# Mutating a nanobody against UPF0235 protein KDA68_10360

The target is UPF0235 protein KDA68_10360, from a Planctomycetaceae bacterium.

Target sequence: MSDLPPYLEAHPDGVLVTVQARAGGSRNAITETQGDALKMMVTQVPEKGKANKVLCEVLARGLGLRKSQVELISGETSPRKKFLIRGTTVDELALRLASN

Starting nanobody, numbered sequentially: QVQLVESGGGLVQAGGSLRLACIASGRTSRLGQNAWFRQAPGKEREFVAAITLFSGRTYYGESVKGRFTISRDNAKNTVYLQMNRLKPEDTAVYFCAAIDVIILDDPRPEDFRFWGQGTQVTVSS

Predicted structure:
């Protein structure tokens, strides 16, 4: 069995994804897929949770998922966050995030 | 350290087709996106097409939509640009570019770290 990204964990309702996020950046991007967290940047500045909503949208777009599949479940005020992604599996997401 | 080498350029009559290839070598496992840009004499570098490597999602500049197709052969570390129904306005040096992140906004030249030397495409009327 190939090694899976450590930031992906199985969950009864789908997959937990650990994200390290930066708000107020120059581009909306997934900046690193190898490491202990999926690294992301959004252009939305930090303000009353607005960056968290944009992160959900950017994560969904970056992974080819619907926005409704992505929910922030922890880390509302922290750059290190956990998202629940419904309707998928660890193996499916790992394949989408694999280099090559 | 990623090296990109373009090929497939040349002279073609209007209405014709060409297929460009961009072969990547070096540390290609970290690449997130490949793109094609083009530059006509006296003009700024213009976005043509991009592909996100892990998802296969493609993006096209407005002037080439419906005529150009970007694709990737993972086994060969090669990205292709199929150019159909070529027009004299498509005449330019075409550059392959790559970056190690996944840009979710419209691609711009300043977003890309790695560049090939370019291949000339000339479309005669």
């Amino acid at each position: 069995m190939s090694d899976l990204p450590p930031y992906l964990e199985a969950h009864p309702d789908g997959v937990l994804v650990t994200v390290q996020a930066r708000a107020g950046g120059s581009r909306n991007a997934i900046t690193e897929t190898q490491g202990d967290a999926l690294k992301m940047m959004v252009t939305q500045v930090p303000e009353k949770g607005k960056a968290n909503k944009v992160l959900c949208e950017v994560l969904a777009r970056g992974l080819g998922l619907r926005k409704s599949q992505v929910e922030l479940i922890s880390g509302e005020t922290s750059p290190r966050k956990k998202f629940l992604i419904r309707g998928t599996t660890v193996d499916e997401l790992a394949l989408r995030l694999a280099s090559n | 350290q990623v090296q990109l080498v373009e090929s497939g350029g040349g002279l073609v009559q209007a209405g014709g087709s060409l297929r460009l290839a961009c072969i990547a070598s070096g540390r290609t496992s970290r690449l997130g996106q490949n793109a094609w840009f083009r530059q006509a004499p006296g003009k700024e570098r213009e976005f043509v097409a991009a592909i996100t490597l892990f998802s296969g999602r493609t993006y096209y500049g407005e002037s080439v939509k419906g005529r150009f197709t970007i694709s990737r052969d993972n086994a060969k570390n090669t990205v292709y640009l199929q150019m159909n129904r070529l027009k004299p306005e498509d005449t330019a040096v075409y550059f392959c570019a790559a970056i190690d992140v996944i840009i979710l906004d419209d691609p711009r030249p300043e977003d890309f770290r790695f560049w090939g030397q370019g291949t000339q495409v000339t479309v005669s009327s």

Every structure and binding effect here is predicted by computer, not measured.

## D106E

Does D106E raise, lower or preserve predicted binding? It roughly preserves it. This CDR3 mutation lengthens the side chain and keeps its charge. Neither version docks convincingly, and the starting design remains the incumbent, our best so far.

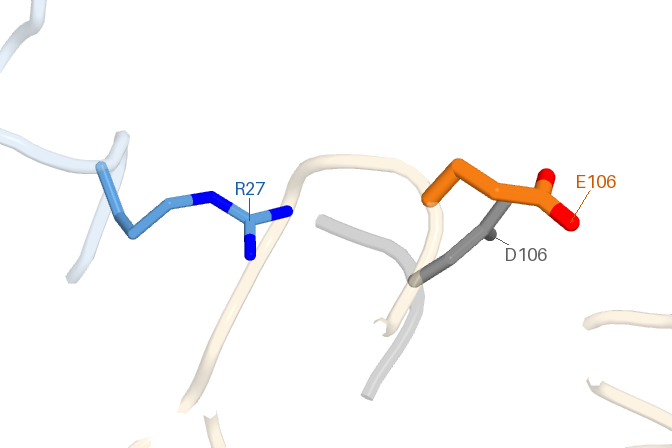
D106E beside target Arg27, with the old side chain gray, the new one orange and target residues blue. The close-ups each come from a single predicted structure, whose polar contacts are dashed; the text follows the consensus of the predictions, so the two can differ.

## V101N/L104H/D111E

Is V101N/L104H/D111E expected to strengthen or weaken the complex? Weaken it. Two hydrophobic CDR3 residues turn polar and an acid lengthens, but without a reliable pose we cannot apportion the loss.

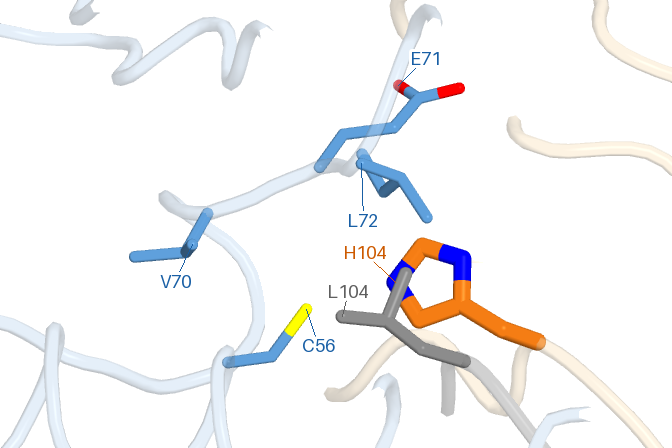
L104H with target Cys56, Val70, Glu71 and Leu72, the old binder overlaid on the new pose.

## D106V

Up, down or flat: where does D106V send predicted binding? Flat. The pose stays uncertain, and removing this charge matters about as little as repositioning it.

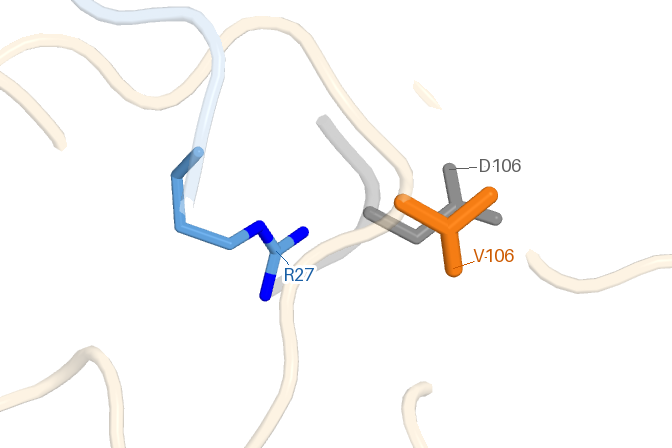
D106V beside target Arg27.

## D105V

What about next door: does D105V raise, lower or preserve modelled binding? It lowers it. No trustworthy contacts explain why, but the same substitution is tolerated less well at binder position 105 than at 106.

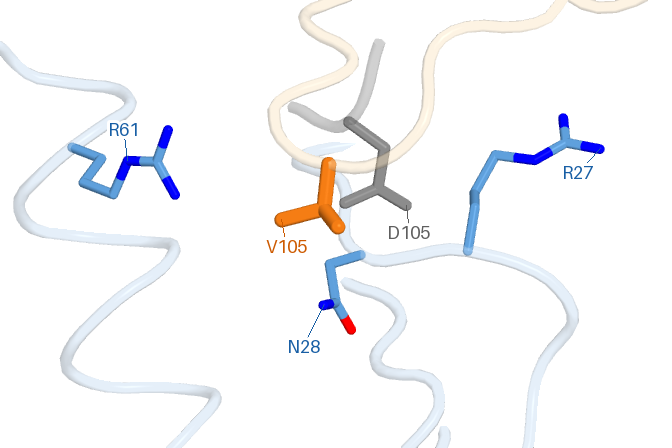
D105V with target Arg27, Asn28 and Arg61.

## S29T/D100M/I102D

Does S29T/D100M/I102D strengthen or weaken the predicted complex? It weakens it. CDR1 gains a methyl group while CDR3 loses one acid and acquires another. Docking remains unresolved, so the cause is unclear.

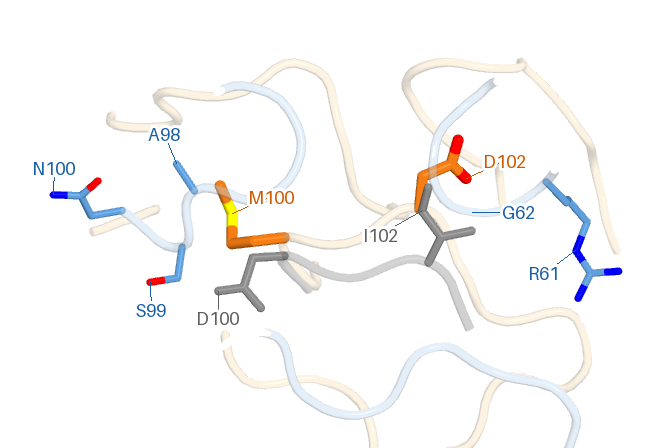
I102D and D100M with target Arg61, Gly62 and Ala98 to Asn100, the old binder overlaid on the new pose.

## F54V

Does computed binding go up, down or stay flat with F54V? It stays flat. Trading this CDR2 aromatic ring for a smaller hydrophobe leaves the nanobody's placement unsettled.

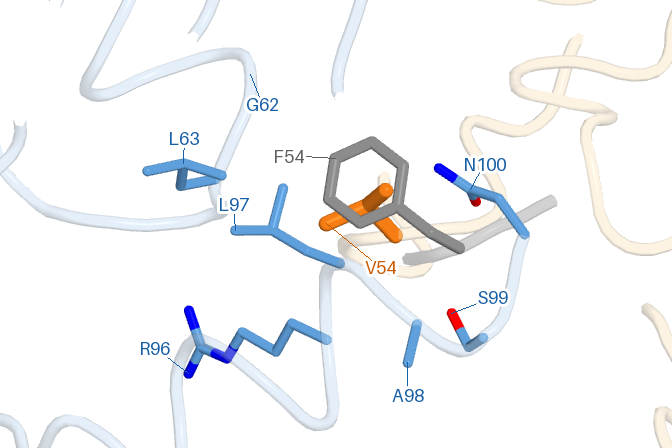
F54V with target Gly62, Leu63 and Arg96 to Asn100.

## R30N/F54V/D100R

Should we expect R30N/F54V/D100R to raise, lower or preserve binding? Preserve it. Alongside the smaller CDR2 residue, CDR1 loses a positive charge and CDR3 reverses a negative one, yet no dependable pose emerges.

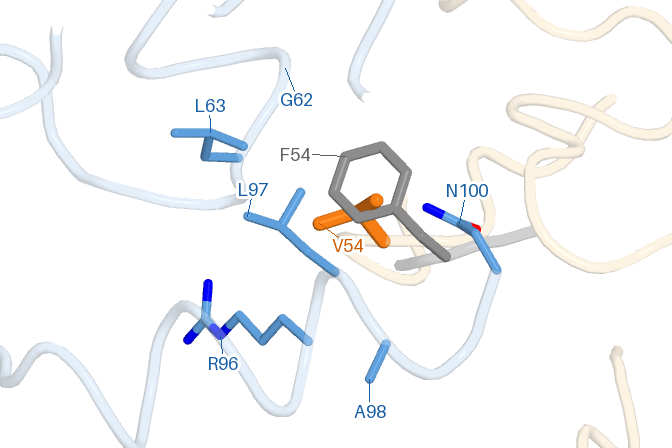
F54V with target Gly62, Leu63, Arg96, Leu97, Ala98 and Asn100.

## I103T/R108K

Does I103T/R108K strengthen or weaken the modelled complex? It weakens it. In CDR3, a hydrophobe becomes smaller and polar, and one base replaces another. The models are too uncertain to say which matters.

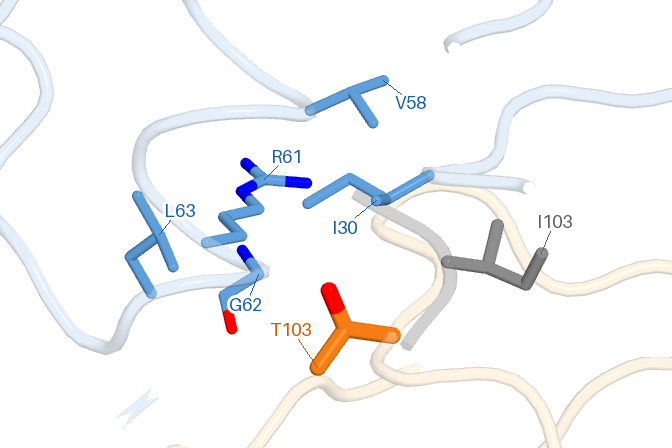
I103T with target Ile30, Val58, Arg61, Gly62 and Leu63, the old binder overlaid on the new pose.

## F54N/D106A

Up, down or flat for predicted binding with F54N/D106A? Flat. Both positions have already tolerated substitution, though with no settled interface that says little about their roles in a complex.

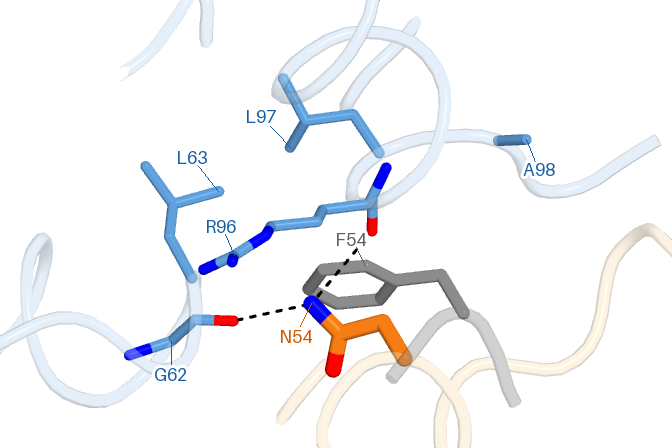
F54N with target Gly62, Leu63, Arg96, Leu97 and Ala98.

## D105Y

Does D105Y raise, lower or preserve computed binding? It lowers it. The pose is again unreliable, but tyrosine, like valine, proves a poor substitute for the binder's aspartate.

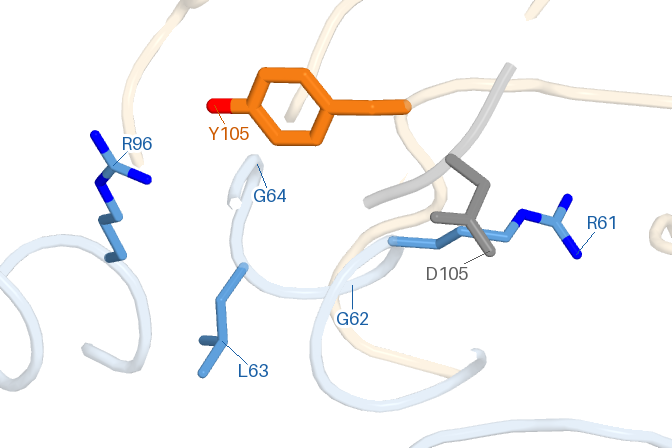
D105Y with target Arg61 to Gly64 and Arg96, the old binder overlaid on the new pose.

## S29G/D105Q

Is S29G/D105Q predicted to strengthen or weaken the complex? Weaken it. Glutamine keeps polarity without charge, which may not be enough, although the CDR1 glycine could also be responsible. There is no credible pose to consult.

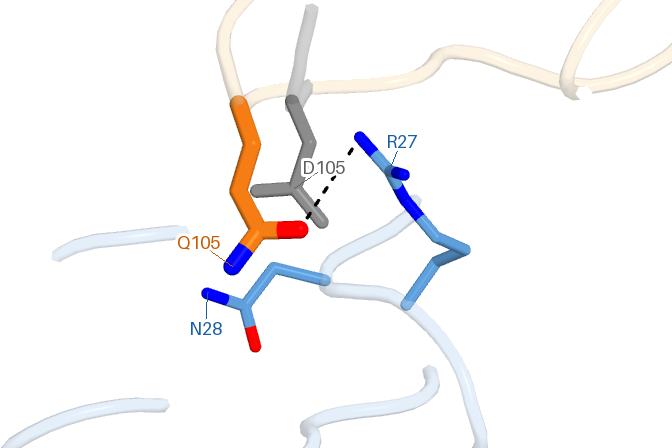
D105Q with target Arg27 and Asn28.

## R30K/D105Y

Where does R30K/D105Y send modelled binding: up, down or flat? Down. Docking is still uncertain, and the conservative CDR1 swap does not make up for a tyrosine that was already unfavorable alone.

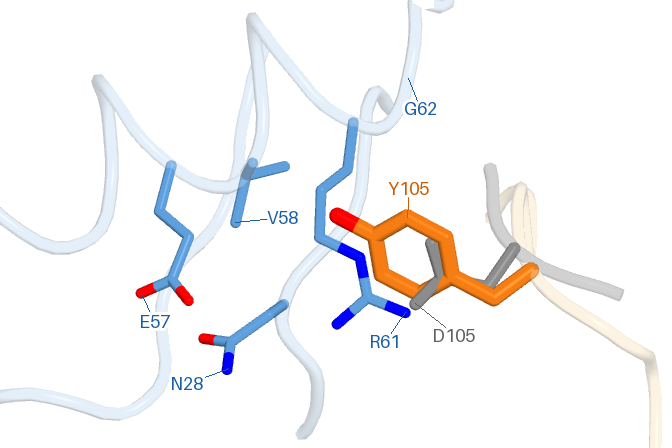
D105Y with target Asn28, Glu57, Val58, Arg61 and Gly62, the old binder overlaid on the new pose.

## V101T

Does V101T raise, lower or preserve predicted binding? It raises it greatly, and this variant becomes the incumbent.

A well-defined pose now appears, in which the binder's CDR3 Thr101 hydrogen-bonds to Thr31 on a target strand. Threonine keeps valine's branched shape while exchanging a methyl for a hydroxyl, so it plausibly anchors the loop without distorting it. Polarity alone may not suffice: asparagine here gave no such pose, although it came with other mutations.

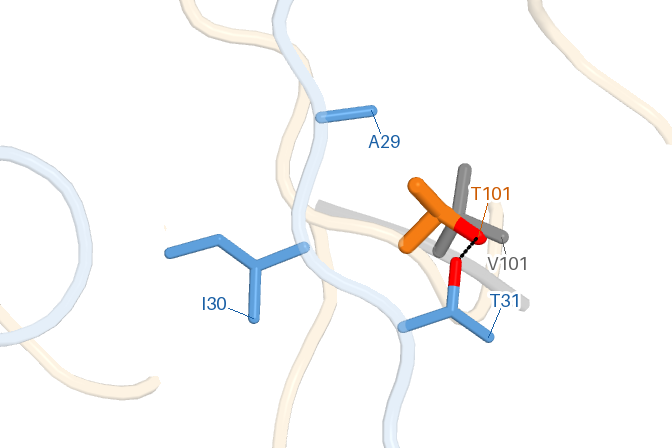
V101T with target Ala29, Ile30 and Thr31.

## R30I/D105S

Does R30I/D105S strengthen or weaken the computed complex? It weakens it severely, and the Thr101 variant stays the incumbent.

The defined pose is lost. In the incumbent, binder Arg30 forms a salt bridge with target Glu32 and rests against Leu97. Binder Asp105 forms a salt bridge with target Arg27 and hydrogen-bonds to Asn28, including its backbone. Neither replacement can pair charges. Asp105's contacts offer a likely reason why every variant replacing it has fared worse, but this trial cannot separate the two mutations.

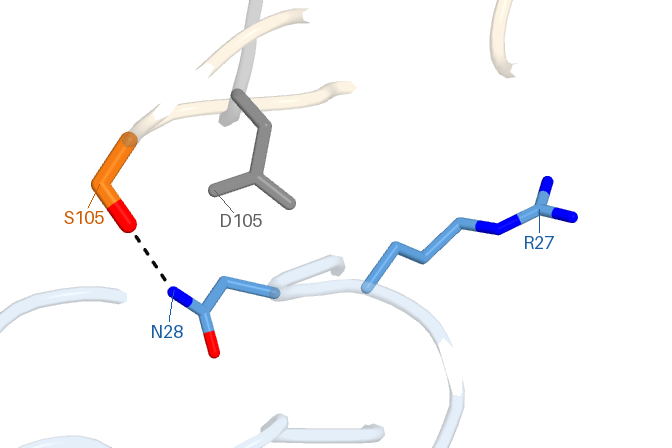
D105S with target Arg27 and Asn28.

## R30N/F54L

Up, down or flat: what is the prediction for R30N/F54L? Up, and both mutations enter the incumbent.

Binder Asn30 gives up arginine's salt bridge with Glu32 and instead hydrogen-bonds to the target backbone at Arg96, Leu97 and Ala98. An amide suits this end of a helix, where backbone groups often lack partners. Binder Leu54 keeps phenylalanine's packing against target Leu63, Arg96 and Leu97, loses Leu93, and adds a backbone hydrogen bond to Arg96.

Elsewhere, binder Arg27 and Ser29 gain hydrogen bonds to target Ser99 and Leu97, while binder Leu104 loses some contact with target Asn28 and Arg61. Either mutation could drive the gain, but the Arg30 salt bridge is evidently dispensable here.

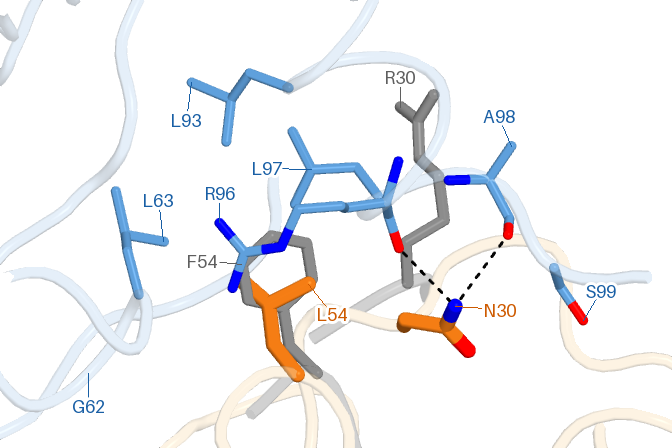
R30N and F54L with target Gly62, Leu63, Leu93 and Arg96 to Ser99.

## N34D/L54V/D100R

Does N34D/L54V/D100R raise, lower or preserve modelled binding? It raises it, and all three mutations join the incumbent.

The contacts do not readily explain this. Binder position 34 has no lasting contact before or after, Val54 keeps leucine's partners, and Arg100 only grazes target Ile30, Thr31 and Glu32. Reversing that charge near Glu32 might help, but nothing isolates it. Binder Leu104 regains its packing on target Asn28, while Ser29 loses its bond to Leu97 and Thr101 its packing on Thr31.

Notice that Asn30, Val54 and Arg100 made no difference together in the starting design. Their value may depend on a pose already being established.

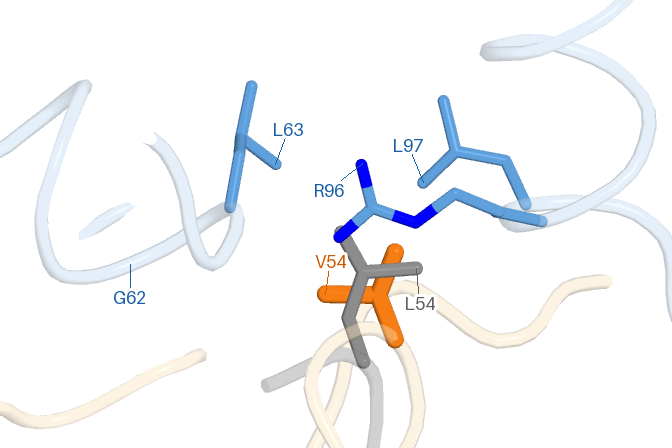
L54V with target Gly62, Leu63, Arg96 and Leu97.

## I102G

Is I102G expected to strengthen or weaken the complex? Weaken it sharply, so the incumbent stands.

Binder Ile102 packs against target Gly62 and pairs its backbone with that of target Ile30. Glycine merely brushes Ile30 and Thr31, and the backbone bond passes to binder Ile103. In CDR1, Ser29 loses its bond to target Glu32, and Leu31 its packing on Ile30 and Thr31. New contacts from binder Arg57 and Thr101 do not compensate. The branched side chain probably both fills space and holds the loop in register.

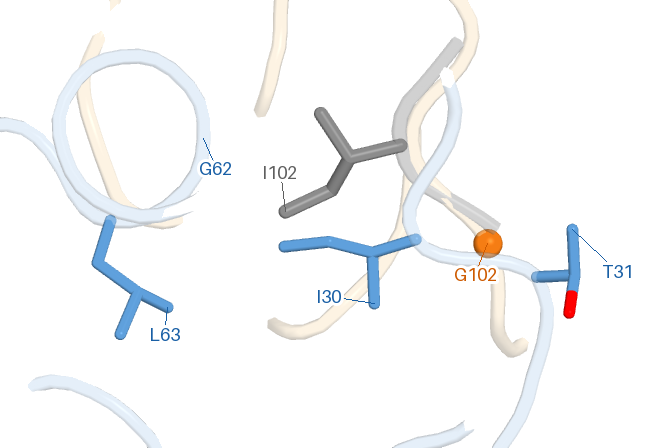
I102G with target Ile30, Thr31, Gly62 and Leu63.

## N30D

Does predicted binding go up, down or stay flat with N30D? It stays flat, leaving the incumbent in place.

Aspartate lacks the amide's hydrogen-bond donor, and the bonds to the target backbone at Arg96 and Ala98 disappear, as does binder Asn77's bond to target Asn100. Yet Asp30 keeps its backbone bond and packing with Leu97 and adds packing on Ala98. The fit around Leu97 may matter more than the amide.

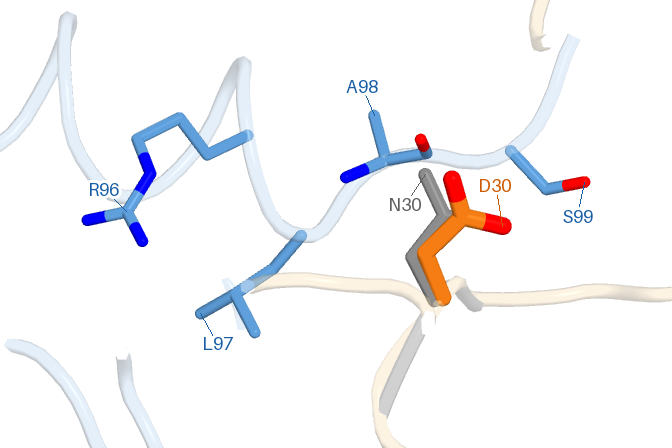
N30D with target Arg96 to Ser99.

## T52N/L53R

Does T52N/L53R raise, lower or preserve computed binding? It preserves it, and the incumbent is unchanged.

In CDR2, Thr52 only skims target Gly62, whereas Asn52 hydrogen-bonds to its backbone. Position 53 makes no persistent contact either way. Meanwhile, binder Val54 loses its contacts with target Arg96, and Asn30 its bond to Ala98, so gains and losses may cancel.

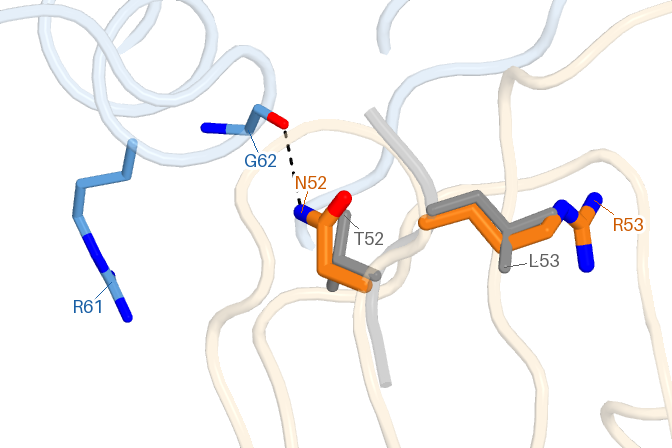
T52N and L53R with target Arg61 and Gly62.

## What this target wants

The best design carries R30N/N34D/F54V/D100R/V101T. It has a confidently modelled interface and is predicted to bind far better than the start.

Final sequence: QVQLVESGGGLVQAGGSLRLACIASGRTSNLGQDAWFRQAPGKEREFVAAITLVSGRTYYGESVKGRFTISRDNAKNTVYLQMNRLKPEDTAVYFCAAIRTIILDDPRPEDFRFWGQGTQVTVSS

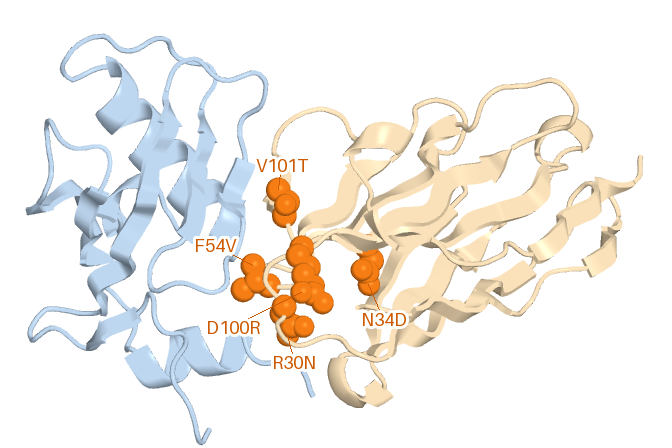
The whole final complex, target pale blue and binder pale orange, with side chains that differ from the start as orange spheres.

The predictions favor a CDR3 that lies along target residues Arg27 to Thr31. It wants threonine at 101 to hydrogen-bond with Thr31, a branched hydrophobe at 102 against Gly62, and aspartate at 105 facing Arg27 and Asn28. Binder Leu104 adds packing on Val58 and Arg61, and Asp111 also pairs with Arg27, though neither was tested alone. Binder position 106 bonds through its backbone, which may explain its early tolerance of substitution.

Around target Leu97, the models favor a compact polar residue, asparagine or aspartate, at binder position 30 and an aliphatic one, valine or leucine, at 54. Binder Leu31 packs against target Ile30, Leu38 and Leu97, and framework Asn74 and Asn77 reach the terminal Asn100.

The predictions argue against stripping the side chain from Ile102, replacing Asp105, or assuming that one more hydrogen bond helps when neighboring contacts are lost.